# Side-chain changes in a minibinder against a DUF2170 protein

Target, a DUF2170 domain-containing protein from Gammaproteobacteria: MSALQNLMDQVINLKDDNRNGLDFEYQLIKGDVDVAEVVIKEREELPIFLTIADEQILCICYLWGEDEIRQSTRLEMMQAMLEINIPMPLSSFAKIGDKYVVFGAMSLNSSAIDVALELSMLSENALDAIEAMSQYLL

Starting binder, a 66-residue minibinder: SREIIKKITKDTYNFSLEKYEENLEKYEKSDGDGDEKEELLKKVKRYKKRTIMFSKIYKKAFENEN

Co-folded model of the target and the binder:
Amino acid sequence: MSALQNLMDQVINLKDDNRNGLDFEYQLIKGDVDVAEVVIKEREELPIFLTIADEQILCICYLWGEDEIRQSTRLEMMQAMLEINIPMPLSSFAKIGDKYVVFGAMSLNSSAIDVALELSMLSENALDAIEAMSQYLL
Amino acid sequence: SREIIKKITKDTYNFSLEKYEENLEKYEKSDGDGDEKEELLKKVKRYKKRTIMFSKIYKKAFENEN
């Protein structure tokens, strides 16, 4: 059983208080690297993709693409994202290709409880971003 | 680090495409049990959207390097 699978099994089996009252499910994506698609019950449209990389545990939530924003205010949106990166807890905005994301990065020594907190904050931050940035979206 | 993001994108694309095709086949073979057929359709739409999304990310981030 892979380290990723062991970690995710621990996360989904945490007691309610240790997973911030959220229900996690996951599927393994096999390939050149192991990836877990993490789904939070009631938030199935915002999956989180988690991997154990060489130097960190990385989790990514995809938000919207360049074709989904008002280009006339693109710079203002990007400025807001950079400014929010400081006060936004445990997550940061970034860009991968044409897609805006919110992501978290954790120590390889993170416990299942640490990972559950990161996932819950990442999901909450993703929901907050969609609401907060709605003026910039088509 | 950039290489890991490329691998993740490729793997999630392949997975999403496989799941799209799998759920489409189940949906087309379903005998019209309303709740089960509707749930399969939701999965078909979800994985189709993801397949398109990851394809676009891969093109924009990694194919323009050459």
């Amino acid at each position: 059983m892979s380290a990723l699978q062991n970690l995710m099994d621990q996360v989904i089996n945490l007691k309610d208080d240790n997973r911030n009252g959220l229900d996690f499910e996951y599927q393994l994506i096999k390939g050149d690297v192991d990836v877990a698609e993490v789904v939070i019950k009631e938030r199935e449209e915002l999956p989180i993709f988690l991997t154990i990389a060489d130097e960190q545990i990385l989790c990514i939530c995809y938000l919207w693409g360049e074709d989904e924003i008002r280009q006339s205010t693109r710079l203002e949106m990007m400025q807001a994202m950079l400014e929010i990166n400081i006060p936004m807890p445990l997550s940061s905005f970034a860009k991968i290709g044409d897609k805006y994301v919110v992501f978290g990065a954790m120590s390889l020594n993170s416990s299942a409880i640490d990972v559950a907190l990161e996932l819950s904050m990442l999901s909450e931050n993703a929901l907050d971003a969609i609401e907060a940035m709605s003026q910039y979206l088509l | 680090s950039r290489e890991i993001i490329k691998k993740i994108t490729k793997d999630t694309y392949n997975f999403s495409l496989e799941k799209y095709e799998e759920n489409l086949e189940k949906y087309e073979k379903s005998d019209g049990d309303g709740d089960e057929k509707e749930e399969l359709l939701k999965k078909v739409k979800r994985y189709k959207k993801r397949t398109i999304m990851f394809s676009k990310i891969y093109k924009k981030a990694f194919e323009n390097e050459n």

The site lay mostly on target strands, where Ile29, Val35, Phe49, Thr51, Tyr62 and Ile96 formed a largely nonpolar surface. The target also presented a loop from Gly31 to Val33, another at Gly97 and Asp98, and the acidic Glu37 and Asp67. The binder's first helix met the Gly31 loop, and its second reached the Gly97 loop.

Every structure and binding outcome described here was computed, and none was measured. Each round changed binder residues in the current lead, meaning the best design so far, which was initially the starting binder.

1. M53Y/A61E changed the second helix, where Met53 rested against target Tyr62 and Lys99 and Ala61 grazed target Gly97. The predicted verdict was a greatly impaired binder. No reliable pose emerged. A rigid ring may have fitted poorly where methionine could bend, or glutamate may have been repelled by target Asp98.

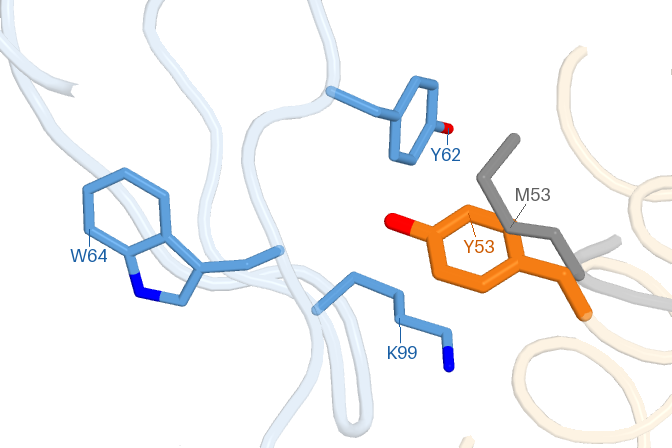
M53Y beside target Tyr62, Trp64 and Lys99, with the old side chain in gray, the new one in orange and target residues in blue. Each close-up shows one of several predicted models, with close polar atoms joined by dashes; the text follows the consensus of the predictions, so the two can differ.

2. F15V/I57E replaced Phe15, which lay against target Gln27 and Ile29, and Ile57, which touched target Tyr62, Ile96 and Lys99. The pair probably left the binder holding far less tightly, according to the prediction. The variant could not be placed with confidence. Burying a charge at position 57 and shrinking the side chain at 15 were both plausible costs.

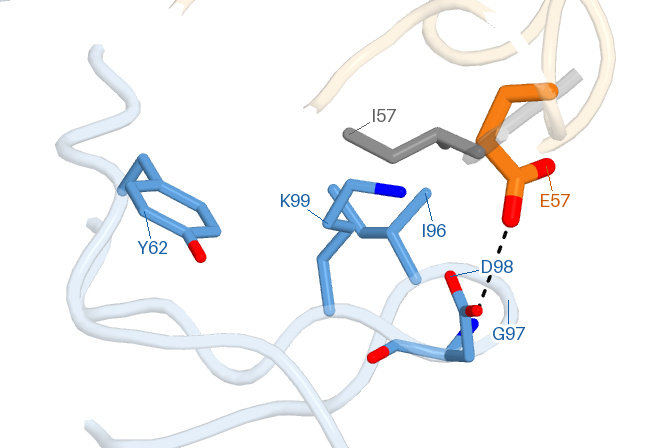
I57E among target Tyr62, Ile96, Asp98 and Lys99.

3. F15K/A61Y put lysine in place of the ring touching target Gln27 and Ile29, and tyrosine in place of the alanine near target Gly97. This binder was expected to bind far less avidly than the current lead. Its position was uncertain. Lysine may have covered target Ile29 poorly, or tyrosine may have crowded the loop.

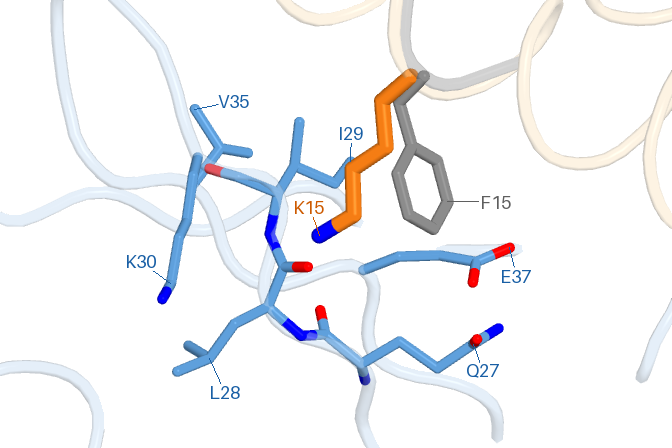
F15K laid onto the earlier design's pose, near target Gln27, Ile29 and Glu37.

4. I4W/K60E changed Ile4, which contacted target Val33, and Lys60, which lay along target Gly97 and Asp98. The computed verdict was a severely impaired binder, with no dependable pose to inspect. Glutamate would have brought negative charge toward target Asp98, and tryptophan may have been too bulky, but the two effects could not be separated.

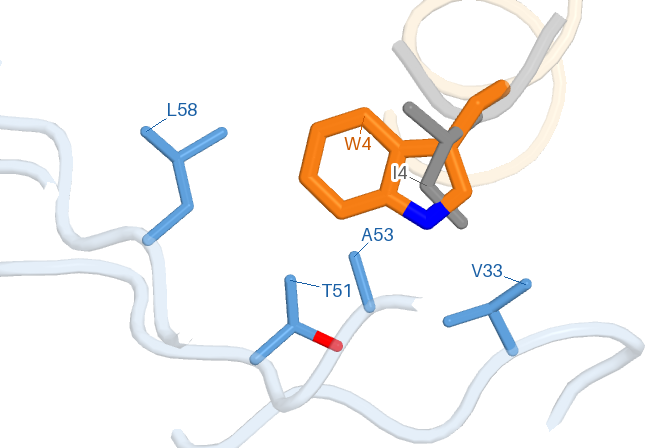
I4W with target Val33, Thr51, Ala53 and Leu58.

5. K56R exchanged one positive side chain for another at a salt bridge to target Asp67. The change left predicted binding about as tight as before. Arg56 bridged to both Asp67 and Asp98 of the target, but the extra pairing brought no evident gain, perhaps because water competes well for surface charges. The current lead kept Lys56.

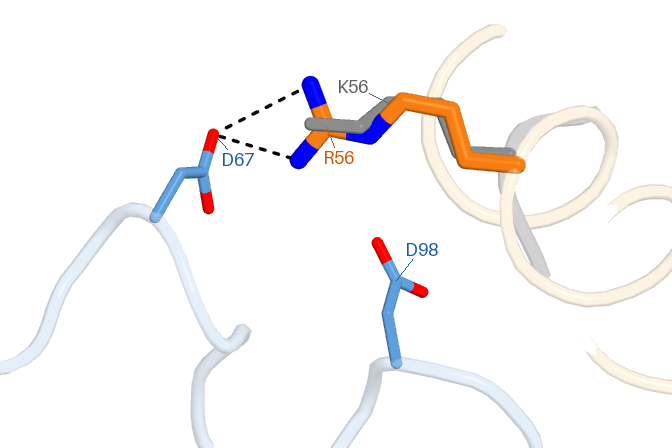
K56R with target Asp67 and Asp98.

6. I5L altered the branching of a side chain that pressed against target Ile96. The variant was expected to bind less avidly than the current lead. Its contacts could not be assigned reliably. Because leucine and isoleucine share their size and nonpolar character, the result suggested that shape mattered at this position.

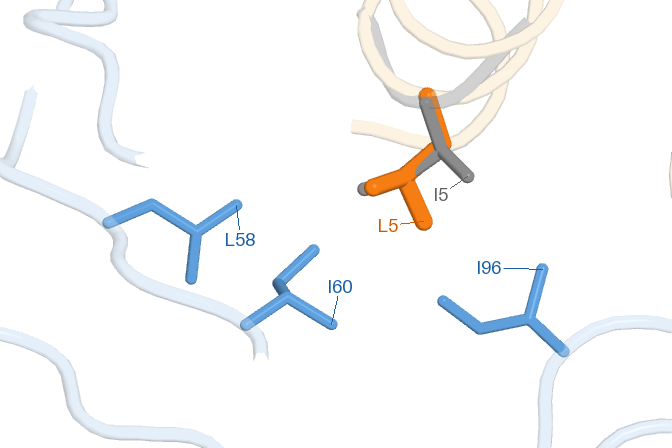
I5L near target Leu58, Ile60 and Ile96.

7. R50H replaced an arginine that formed a salt bridge with target Glu37 and leaned on target Pro47. The modelled verdict was an impaired binder, and its pose was unresolved. Histidine is shorter and mostly uncharged at neutral pH, so it probably could not maintain the ion pair.

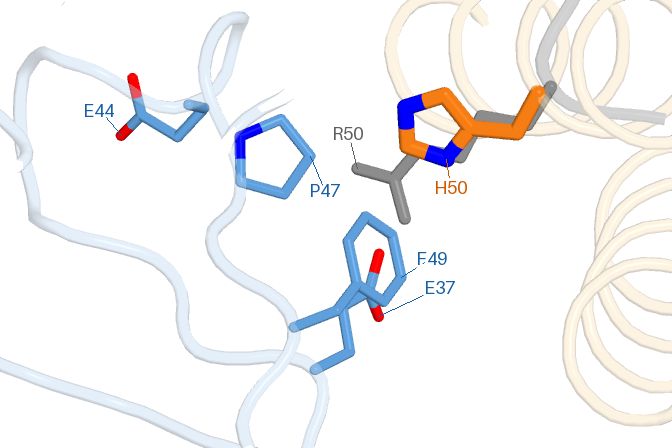
R50H with target Glu37, Glu44, Pro47 and Phe49.

8. D11Y/A61S changed residues at both target loops. Binder Asp11 touched target Gly31 and hydrogen-bonded to the backbone of target Asp32 and Val33, close to the like charge of Asp32, while binder Ala61 skimmed target Gly97. The pair left predicted binding much weaker. No trustworthy pose resulted. Tyrosine may have been too large for the backbone contacts, although serine's share was unknown.

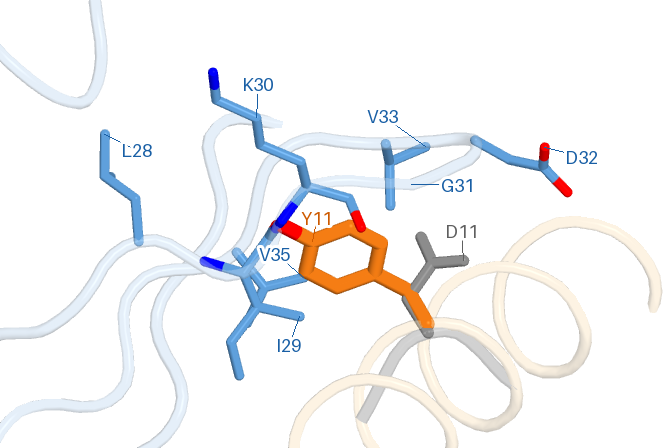
D11Y laid onto the earlier design's pose, beside target Gly31, Asp32 and Val33.

9. R50T/I57M replaced the arginine contacting target Glu37 and Pro47 and the isoleucine seated against target Tyr62, Ile96 and Lys99. This binder was expected to bind much less avidly than the current lead. Its placement remained unclear. Threonine could not supply a salt bridge, and flexible methionine may have fitted less snugly than isoleucine.

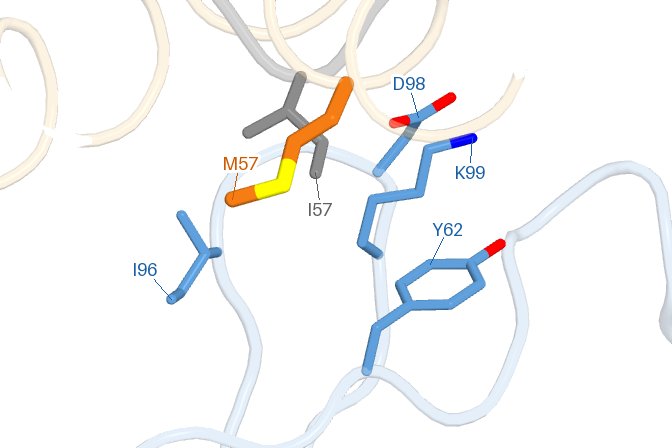
I57M with target Tyr62, Ile96, Asp98 and Lys99.

10. F15W/K19P enlarged the ring lying on target Gln27 and Ile29 and replaced Lys19, which only brushed target Gln27. The predicted verdict was a badly impaired binder, without a credible pose. Proline lacks the backbone hydrogen-bond donor a helix uses and may have distorted the first helix, so the round said little about tryptophan alone.

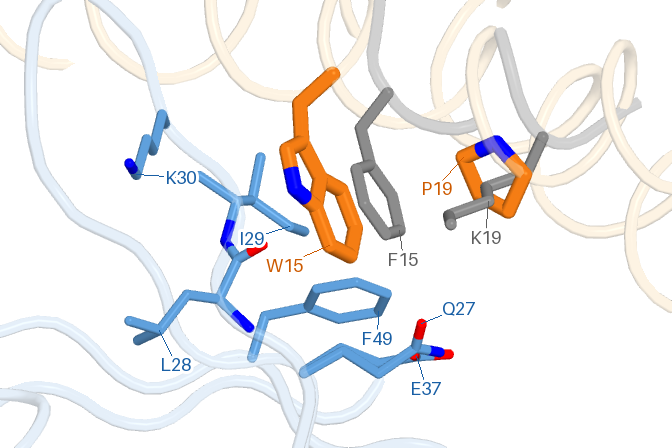
F15W/K19P laid onto the earlier design's pose, near target Gln27, Ile29, Glu37 and Phe49.

11. I8V/D11N trimmed Ile8, which sat on target Val35 and Thr51, and neutralized Asp11, which bonded to the loop backbone near the charge of target Asp32. The pair left predicted binding far tighter and became the current lead. Val8 kept both partners, and binder Thr12 gained contact with target Val35. Asn11 still touched target Gly31 and bonded to the backbone of target Val33, though no longer to that of Asp32. Relief of charge repulsion was a likely reason, but valine may also have let the helix settle, and neither change was tested alone.

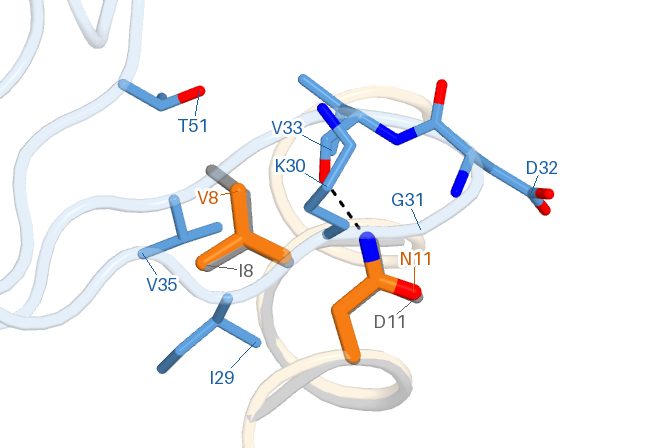
I8V/D11N with target Gly31, Asp32, Val33, Val35 and Thr51.

12. M53N put a short amide in place of the methionine lying against target Tyr62 and Lys99. The variant was expected to bind far less avidly than the current lead. Although no pose was secure, this single change suggested that position 53 needed nonpolar reach to cover the target's ring and the lysine's carbon chain.

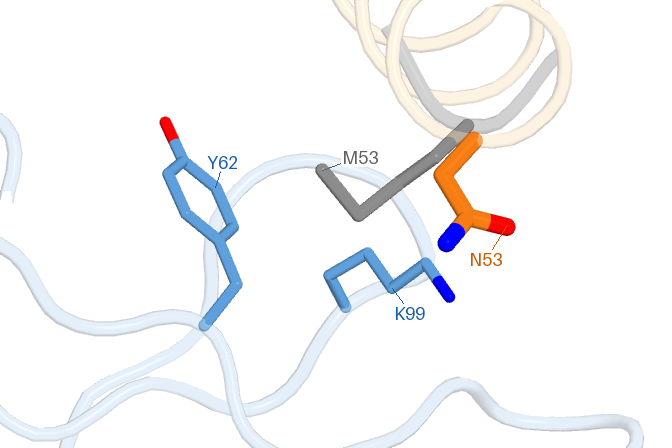
M53N beside target Tyr62 and Lys99.

13. F15I/F54I removed two rings: Phe15, which in this lead touched target Ile29, and Phe54, which met target Phe49 and Tyr62. The computed verdict was a greatly impaired binder. The new contacts were uncertain. Both positions stayed hydrophobic, so the size or flat shape of at least one ring probably mattered.

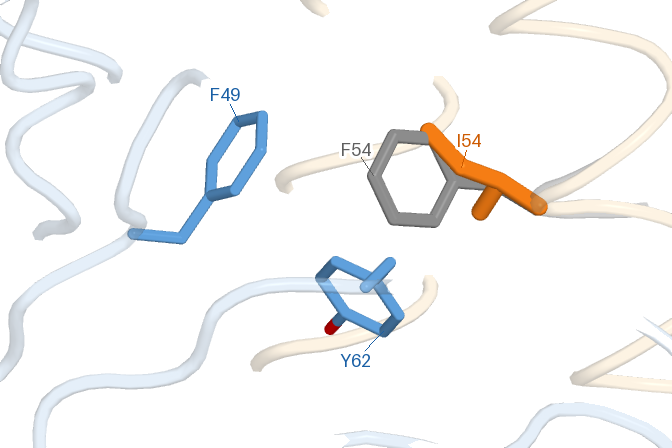
F54I laid onto the earlier design's pose, with target Phe49 and Tyr62.

14. I5V/N11Y shortened the isoleucine on target Ile96 and replaced the asparagine contacting target Gly31 and the Val33 backbone. The pair left modelled binding much looser, with no convincing pose. As in round 8, tyrosine may have suited the loop poorly, but both rounds carried a second change, and valine may have lost packing here.

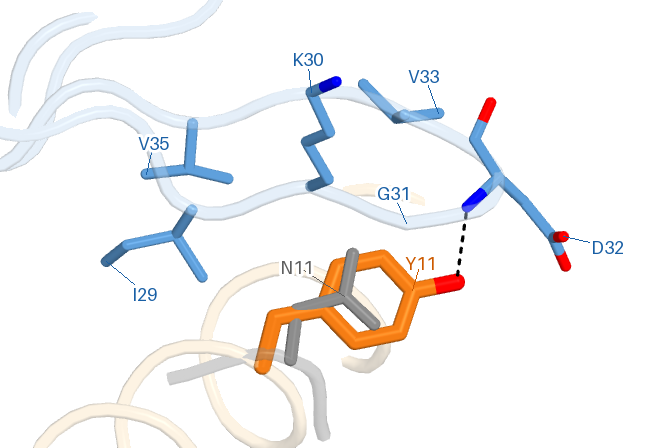
N11Y near target Gly31, Asp32, Val33 and Val35.

15. F54N replaced the ring nestled against target Phe49 and Tyr62 with a small polar group. This binder was expected to bind much less avidly than the current lead. It could not be positioned reliably. Asparagine probably left a gap in the aromatic cluster and found few hydrogen-bond partners there.

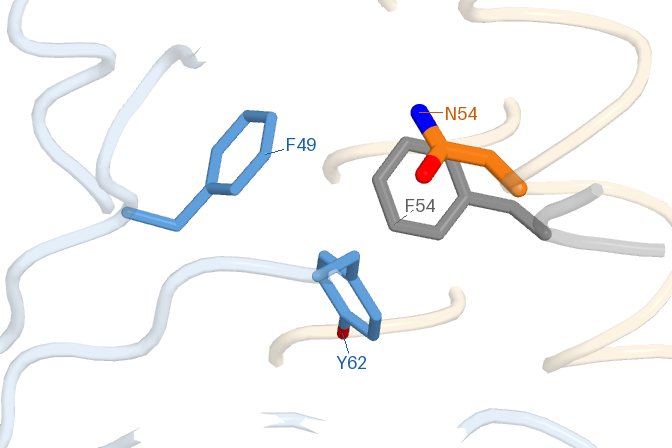
F54N beside target Phe49 and Tyr62.

16. K60S shortened and neutralized the side chain running along target Gly97 and Asp98. The predicted verdict was an improved binder, and K60S joined I8V/D11N in the current lead. Ser60 kept both contacts and added hydrogen bonds to the backbone and side chain of target Asp98. A short hydroxyl apparently suited this loop better than a flexible lysine, which had formed no salt bridge there.

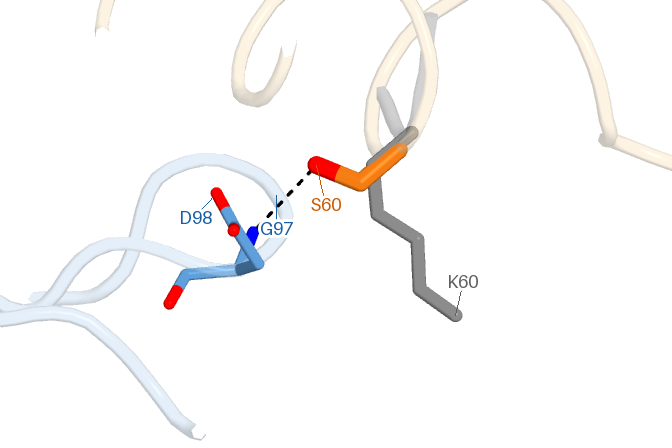
K60S with target Gly97 and Asp98.

17. V8I/R50F restored isoleucine where Val8 met target Val35 and Thr51, and replaced the arginine contacting target Glu37 and Pro47. The pair left predicted binding less tight. Ile8 kept the same partners, while Phe50 retained target Pro47 but lost the salt bridge. Binder Arg46 now paired with target Glu37 and bonded to the backbone of target Glu44. That apparently did not offset the loss of Arg50, the added bulk at position 8, or both.

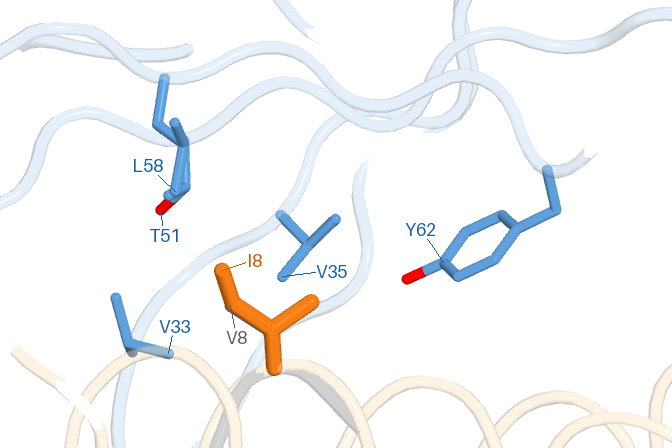
V8I among target Val33, Val35, Thr51, Leu58 and Tyr62.

18. K56R again replaced the lysine paired with target Asp67, this time with Ser60 present in the binder. The variant was expected to bind about as avidly as the current lead and was not kept. Arg56 bridged only to target Asp67, while binder Asn11 traded its contact with target Gly31 for a hydrogen bond to the backbone of target Ile29. Either positive residue seemed adequate at 56.

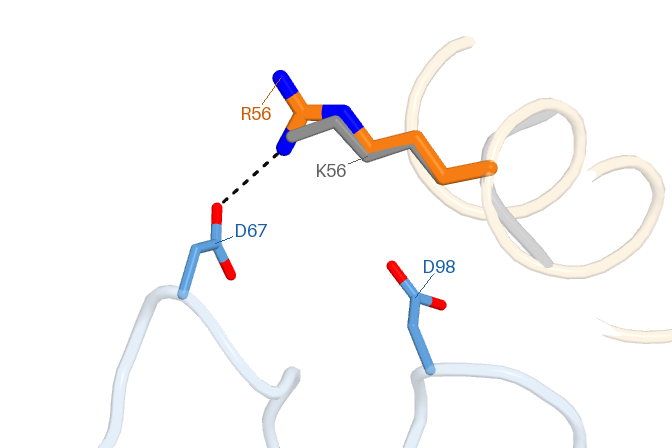
K56R beside target Asp67 and Asp98.

19. F15V, on its own this time, shrank the side chain spanning target Gln27 and Ile29. The modelled verdict was a severely impaired binder. Val15 reached only Ile29. Binder Lys7 and Thr12 lost their contacts with target Val33 and Val35 respectively, although binder Asn11 gained a bond to the backbone of target Ile29. The ring therefore seemed to help seat the first helix as well as cover its own patch.

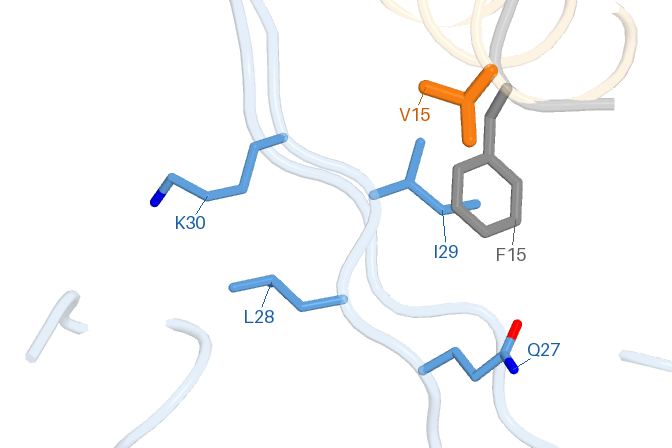
F15V with target Gln27, Leu28, Ile29 and Lys30.

The best design overall came from round 16 and carried I8V/D11N/K60S. It was predicted to bind far better than the starting binder, and its interface was modelled with confidence.

Final binder: SREIIKKVTKNTYNFSLEKYEENLEKYEKSDGDGDEKEELLKKVKRYKKRTIMFSKIYKSAFENEN

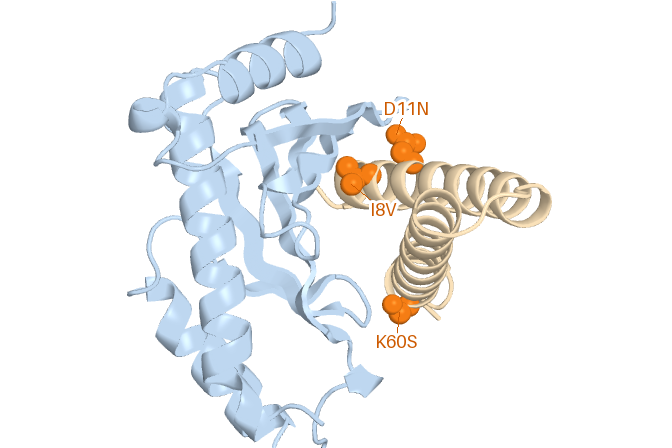
The whole final complex, with the target in pale blue, the binder in pale orange and the I8V/D11N/K60S side chains as orange spheres.

The predictions favored a closely fitted nonpolar core. Single changes supported binder Phe15 over target Gln27 and Ile29, Phe54 against target Phe49 and Tyr62, Met53 along target Tyr62 and Lys99, and Ile5 on target Ile96. Binder Ile4 and Ile57 belonged to the same surface but were changed only in pairs.

At the target's loops, the predictions favored small, neutral hydrogen-bonding residues: binder Ser60 at target Asp98, and binder Asn11, together with Val8, at the backbone of target Val33. Positive charge suited two other places, with binder Arg50 facing target Glu37 and either lysine or arginine at 56 facing target Asp67.

The predictions argued against short polar residues at binder positions 53 and 54, valine at 15, leucine at 5 and giving up arginine at 50. On the weaker evidence of paired changes, they also discouraged acidic residues near target Asp32 or Asp98, bulky rings against the loops, and proline within the first helix.